Engineer: The target is a DUF192 domain-containing protein from an unclassified Bartonella, and its sequence, possibly one domain of the full protein, is: MKTIFAAIVSFLMLSTNAMAQEAMRIPVDSAPISFLTASGAHNYSVEVAQKPQELEAGLMFRKDLPHDRAMLFVFAIQRDVMMWMKNTPLPLDMVFVDNNGKVVSLAYNTTPESTILISSGFPTRYVVELNAGEIDKMNLKQGDCVVHPAIAVKCVR
The binder is a nanobody, numbered sequentially along the chain. It starts as: QVQLVESGGGLVQPGGSLRLSCAASGFTFSNSLMAWFRQAPGKEREGVSWLNVRYGTTTYVDSVKDRFTISRHNANNTVYLQMNMLKPEDTAIYYCAAMEIGDGKVFDLDYSYWGQGTQVTVSS

In silico complex, binder last:
Amino acid sequence: MKTIFAAIVSFLMLSTNAMAQEAMRIPVDSAPISFLTASGAHNYSVEVAQKPQELEAGLMFRKDLPHDRAMLFVFAIQRDVMMWMKNTPLPLDMVFVDNNGKVVSLAYNTTPESTILISSGFPTRYVVELNAGEIDKMNLKQGDCVVHPAIAVKCVR
Amino acid sequence: QVQLVESGGGLVQPGGSLRLSCAASGFTFSNSLMAWFRQAPGKEREGVSWLNVRYGTTTYVDSVKDRFTISRHNANNTVYLQMNMLKPEDTAIYYCAAMEIGDGKVFDLDYSYWGQGTQVTVSS
Repeated sequence: MKTIFAAIVSFLMLSTNAMAQEAMRIPVDSAPISFLTASGAHNYSVEVAQKPQELEAGLMFRKDLPHDRAMLFVFAIQRDVMMWMKNTPLPLDMVFVDNNGKVVSLAYNTTPESTILISSGFPTRYVVELNAGEIDKMNLKQGDCVVHPAIAVKCVR
Repeated sequence: QVQLVESGGGLVQPGGSLRLSCAASGFTFSNSLMAWFRQAPGKEREGVSWLNVRYGTTTYVDSVKDRFTISRHNANNTVYLQMNMLKPEDTAIYYCAAMEIGDGKVFDLDYSYWGQGTQVTVSS
């Protein structure tokens, strides 16, 4: 049984690795995540990452993600965060969200496996990862709302 | 004992250049995220540039992109900030900061180590 631990992966990858690293899967939450845009509401099924291990894993090693699925990262407090695409084979869009459920920044079509850090440039409490192209499909903009029970303030347009 | 020692600040005219240095010791430099922050009088400290030492990748805030370059010299555990085309709004105390890199998807920018700062003043 292989469990992905940050310390173990670092140590074992130097010694050679005969075993594949596995993607984390969180049960789909009972509530969808909604994006409230000028063109209306757009709903996605969502895996909610909140525990430290879940936030560290994200969509790493994930080789498939339904186009109507998102991952919501929930941080304990609003602060400056960065993301990267290390060990992430799927190209993704990233939505950076503040305490009030408002979109503060967007990253489009991130490069798989890249170790370049991606910053929102703004204090962030939540991040939503989507398949690349979904931001454009929704016409999602800075200032639009993201709504889910895990987002403490219900944002209204 | 972790130390970050900045140097290279000073007074320079608009359009001029400065090179800041940050000498690091007491942690694993080759597996660190090194950063430059700045704080102008009466303002909050803001990030300027980041260097992932392990991968050699860099990030800049938009206001300094194409004017500032972060780089390193691994043999002496030193990070540099080359600042070109300096403007009065670049006047600030510049701080070096560091954290050790994990392998996770998310980087929490609550840096564990901070230098004392070096003053940069851009005025005519």
Where does it sit?

Analyst: On a mixed surface of the target. Strands supply F73, F75, R79, D80, V81, M82 and M83, a helix supplies L55 and E56, and loops supply W84, K86, T88, T115, I116 and L117. E129 adds a negative charge. The binder's CDR3 covers most of this, CDR2 covers the loop at T115 to L117, and L33 in CDR1 touches L117. Structures and binding effects alike are computed from models, not measured, so every outcome here is a prediction.

Engineer: Start in the middle of CDR3. Should K105L go into the affinity-maturation round?

Analyst: No; it is predicted to undermine binding badly, and the starting design remains the current lead. K105 forms a salt bridge with the target's E129, H-bonds to T88 and to the backbone of W84, and packs on G58, M60, F73 and M83. With L105 the model finds no dependable placement. Leucine has no charge to offer E129, which probably matters here.

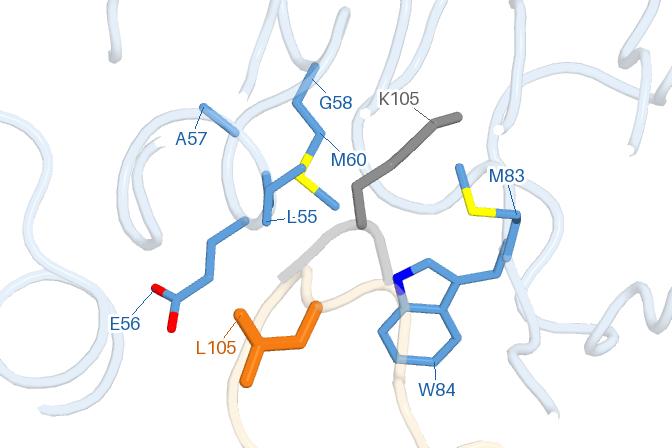
Close-up of K105L, with the old side chain in gray, the new one in orange and target residues including E56, M60, M83 and W84 in blue. These views use one predicted model apiece and draw its polar contacts as dashes; the text counts only contacts that most of the models share.

Engineer: The next design pairs T58D in CDR2 with F107L in CDR3. What's the effect on binding to the target?

Analyst: Negative, and strongly so in the prediction; the current lead stands. T58 only grazes the target's I116, while F107 packs on M82, W84 and L117. Neither new residue gets a reliable modelled position. Leucine lacks the aromatic ring of F107, a plausible part of the loss, but D58 arrives at the same time and the two can't be separated.

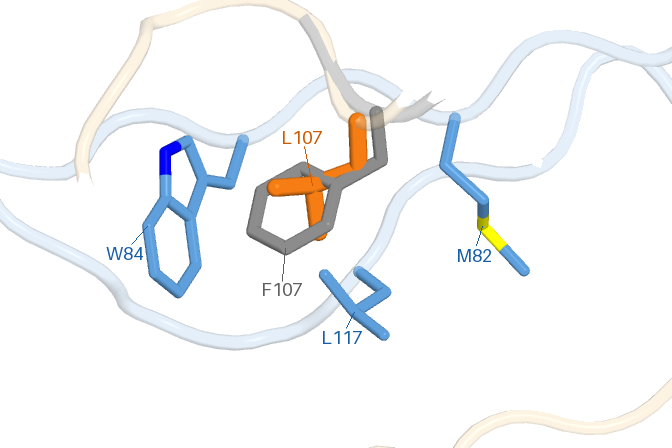
Close-up of F107L beside the target's M82, W84 and L117.

Engineer: True or false: K105E with F107I, both in CDR3, strengthens binding to the target.

Analyst: False; predicted binding gets much weaker, and the lead is unchanged. K105 sits near two target acids, E56 and E129, and F107 is the aromatic contact to M82, W84 and L117. The model can't place E105 or I107 with confidence. A negative side chain facing negative residues likely repels, though the share owed to F107I is unknown.

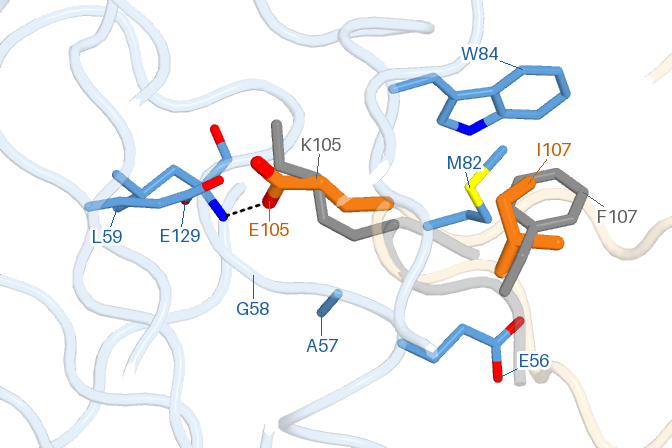
Close-up of K105E and F107I, with target residues including E56, M82, W84, L117 and E129.

Engineer: Now CDR2. Should N52V go into the affinity-maturation round?

Analyst: Yes; it is predicted to boost binding by a large margin, and V52 joins the current lead. N52 makes only slight contact with the target's W84 and T115, whereas V52 packs on L117. The gain comes even though Y55 loses its H-bond to K86; R54 also no longer sits close to K86, which carries the same charge. As a lone replacement, N52V earns the credit, probably because a nonpolar side chain suits L117 better than a polar one.

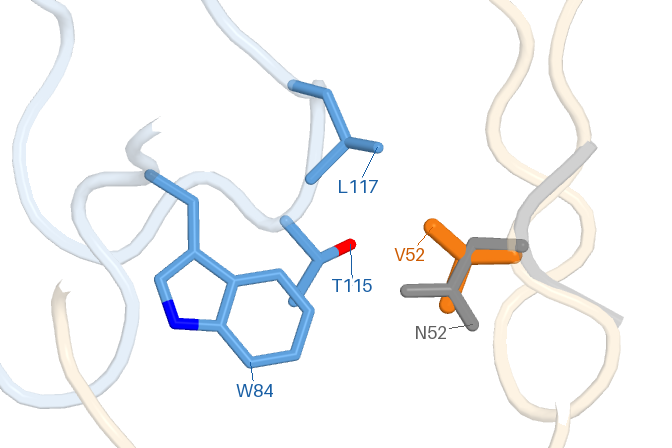
Close-up of N52V near the target's W84, T115 and L117.

Engineer: Next is T57I in CDR2 with D108N in CDR3. What's the effect on binding?

Analyst: Negative, again by a wide predicted margin, so neither is kept. T57 H-bonds to the backbone of the target's T115 and packs on T115 and I116; I57 keeps only the packing on T115. D108 has a salt bridge with R79, and N108 makes just light contacts there. Both replacements remove polar or charged partnerships, a likely cause. Nearby, L33 and T59 also lose their contacts with L117, which outweighs some new packing in CDR3.

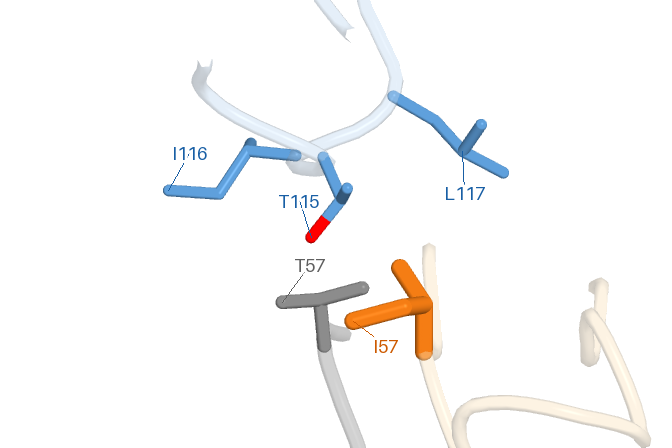
Close-up of T57I near the target's T115, I116 and L117.

Engineer: True or false: V52T in CDR2 with G102S in CDR3 strengthens binding to the target.

Analyst: False; binding is predicted to get weaker, and V52 stays in the current lead. T52 still packs on the target's L117, and S102 touches E56 and W84 only lightly, much as G102 does W84. K105 trades its H-bond to T88 for packing on G58. Threonine's added polarity may suit L117 less well, but the pairing leaves that open.

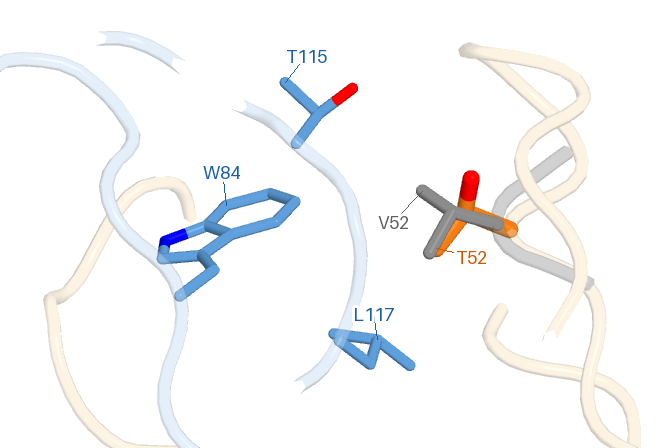
Close-up of V52T near the target's W84, T115 and L117.

Engineer: Should Y55D in CDR2 and V106P in CDR3 go into the affinity-maturation round?

Analyst: No; together they are predicted to undermine binding severely, and the lead holds. Y55 packs on the target's W84, K86 and T115, and V106 packs on F73, F75 and M83. Neither D55 nor P106 ends up in a trustworthy modelled position. Aspartate can't replace the tyrosine's aromatic surface, one likely factor, but the result doesn't say which replacement does more harm.

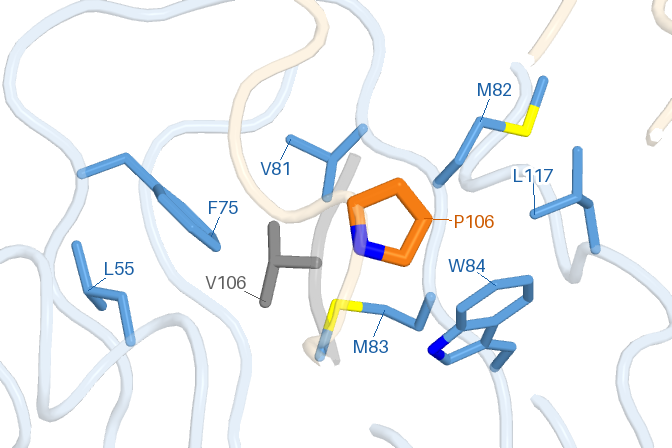
Close-up of V106P, with target residues including F75, M82, M83 and W84.

Engineer: Positions 57 and 108 again, this time T57S with D108W. What's the effect on binding?

Analyst: Positive, by the prediction, and both enter the current lead. S57 keeps the H-bond to the backbone of the target's T115 and the packing on T115 and I116, and adds an H-bond to T115 itself. W108 gives up the salt bridge with R79 but packs on L55, F75, R79 and V81. That large aromatic surface may more than repay the lost charge pair, though the gain belongs to the pair of edits.

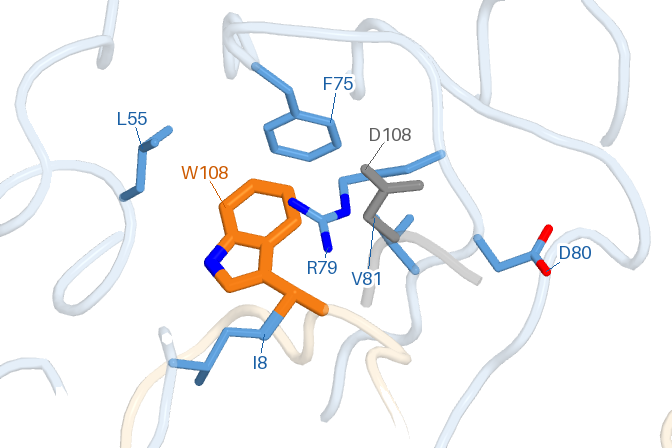
Close-up of D108W, with target residues including L55, F75, R79 and V81.

Engineer: True or false: E100Q with K105R, both in CDR3, strengthens binding to the target.

Analyst: False; predicted binding is essentially unchanged, so the current lead is kept. Position 100 has no steady target contact before or after. R105 keeps the salt bridge with E129 and the H-bond to the backbone of W84. It loses packing on F73 and M83 and the H-bond to T88, but gains packing on E56 and T88. Keeping the positive charge probably explains why so little changes.

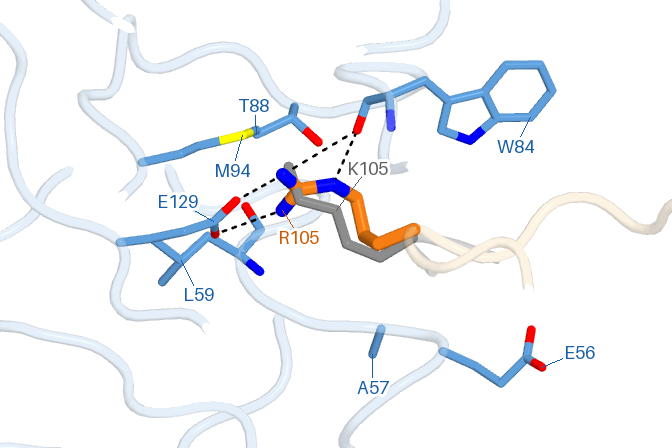
Close-up of K105R, with target residues including E56, W84, T88 and E129.

Engineer: Should D110E, late in CDR3, go into the affinity-maturation round?

Analyst: Optional; binding seems unaffected in the prediction, and D110 stays. Both D110 and E110 form a salt bridge with the target's R79, and E110 also packs on it. The same negative charge is available either way, which fits the neutral result.

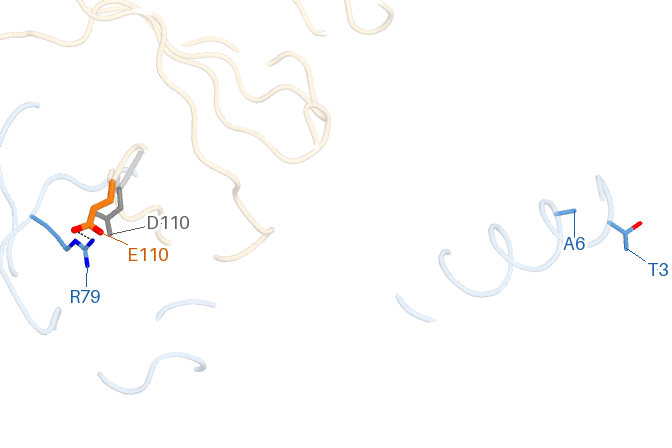
Close-up of D110E near the target's T3, A6 and R79.

Engineer: Then L33E in CDR1 with F107Y in CDR3. What's the effect on binding?

Analyst: Negative, with a large predicted loss, so the current lead is untouched. E33 still packs on the target's L117, as L33 does. Y107 keeps its backbone H-bond with M82 and its packing on W84 and L117, but no longer packs on M82. Y55 even gains an H-bond to K86. A charged glutamate against greasy L117 is a likely problem; how much F107Y adds is unclear.

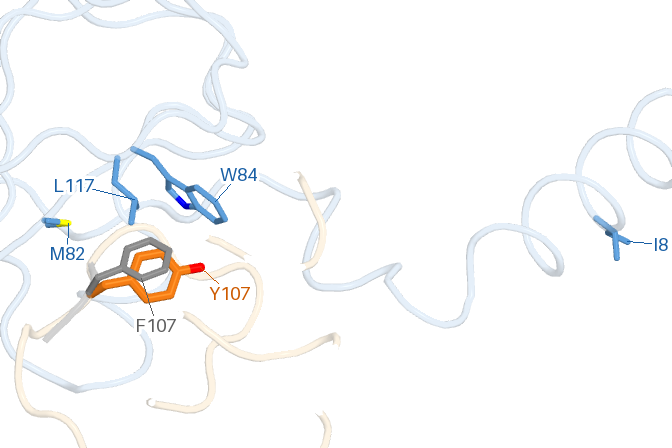
Close-up of F107Y, with the target's I8, M82, W84 and L117.

Engineer: True or false: D103E in CDR3 strengthens binding to the target.

Analyst: False; binding is predicted to be essentially unchanged, and D103 is retained. D103 has a salt bridge with the target's K86. E103 preserves it and packs on K86 as well. Either acid supplies the charge that K86 can pair with, so a near tie makes sense.

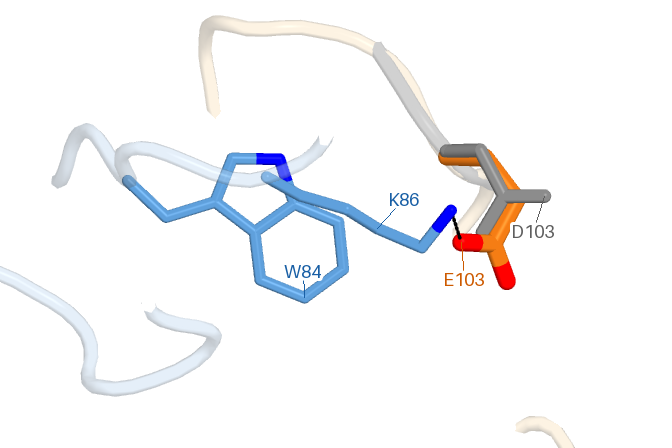
Close-up of D103E near the target's W84 and K86.

Engineer: Should T58A in CDR2 and Y111F in CDR3 go into the affinity-maturation round?

Analyst: Yes; the pair is predicted to improve binding, and both join the current lead. The contacts don't explain why. T58 and A58 each make only a faint contact with the target's I116, and position 111 has no steady contact with either side chain. K105 does gain packing on E56, but that is thin evidence for a cause.

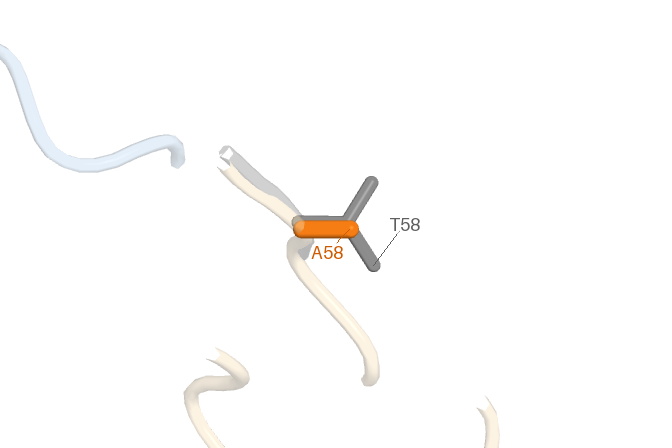
Close-up of T58A, with no target residue close enough to be drawn.

Engineer: Back to the centre of CDR3 with K105W and F107R. What's the effect on binding?

Analyst: Negative, very much so in the prediction, and the lead keeps K105 and F107. The modelled binder shifts on the target. W105 packs on E56 and F73 but loses the salt bridge with E129, which R107 picks up instead. R107 also packs on F75 and M83, yet the aromatic packing of F107 on M82, W84 and L117 is gone. V106 loses F73 and F75, and L109 loses V81. Moving the positive charge probably doesn't make up for that disruption.

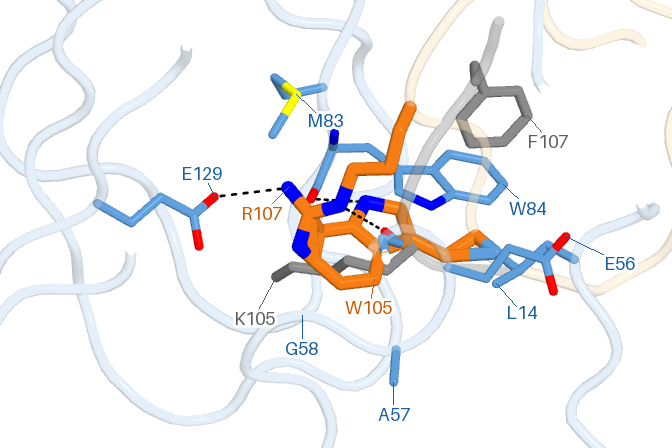
Close-up of K105W and F107R, with target residues including L55, E56, M83, W84 and E129.

Engineer: True or false: V52T with S57G, both in CDR2, strengthens binding to the target.

Analyst: False; binding is predicted to get weaker, and V52 and S57 remain. T52 still packs on the target's L117. G57 only brushes I116, losing both H-bonds at T115 and the packing there, and K105 loses its packing on E56. Glycine has no side chain to make those H-bonds, a likely contributor, although V52T may add to the loss.

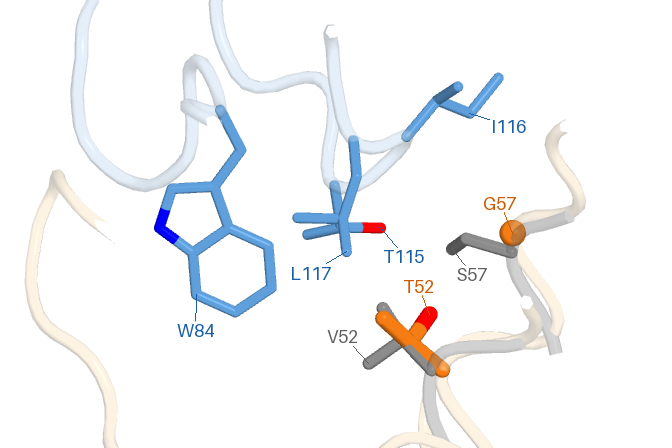
Close-up of V52T and S57G near the target's W84, T115, I116 and L117.

Engineer: So which design comes out on top?

Analyst: The one carrying N52V, T57S, T58A, D108W and Y111F, predicted to bind far better than the start. Its sequence is: QVQLVESGGGLVQPGGSLRLSCAASGFTFSNSLMAWFRQAPGKEREGVSWLVVRYGSATYVDSVKDRFTISRHNANNTVYLQMNMLKPEDTAIYYCAAMEIGDGKVFWLDFSYWGQGTQVTVSS

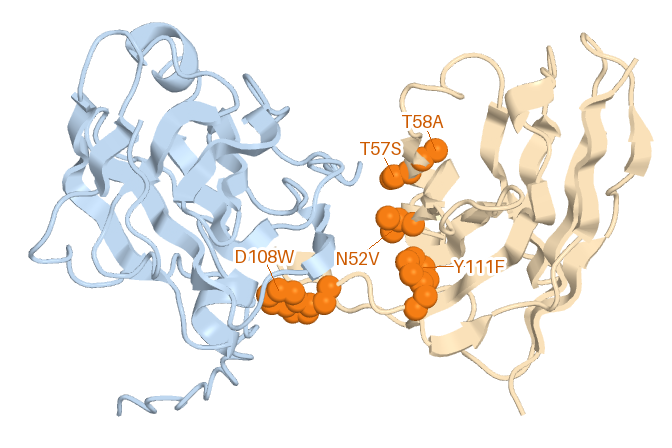
The whole final complex, with the target in pale blue, the binder in pale orange and the side chains that differ from the start as orange spheres.

Engineer: What does this target want from a binder?

Analyst: The predictions favor a CDR3 with a positive side chain at 105, facing E129. Lysine and arginine score alike there, while leucine alone is enough to spoil the design. Position 107 favors phenylalanine against M82, W84 and L117; leucine, isoleucine, tyrosine and arginine all appear in much weaker designs, though always beside another replacement. An acid of either length suits 103, opposite K86, and 110, opposite R79. At 108, tryptophan's broad packing looks better than a small polar or acidic side chain, with the caveat that its partner edit changes too.

In CDR2, valine at 52 is the clearest gain, set against L117; threonine there looks weaker, but only in pairs. Position 57 seems to want a small side chain with a hydroxyl for T115, so isoleucine and glycine are poor bets. Keeping L33, Y55 and V106 is the cautious choice, since their replacements appear only in failing pairs. A58 and F111 come with a predicted gain that the contacts leave unexplained. Above all, avoid putting a negative charge at 105, or trading away the aromatic ring at 107.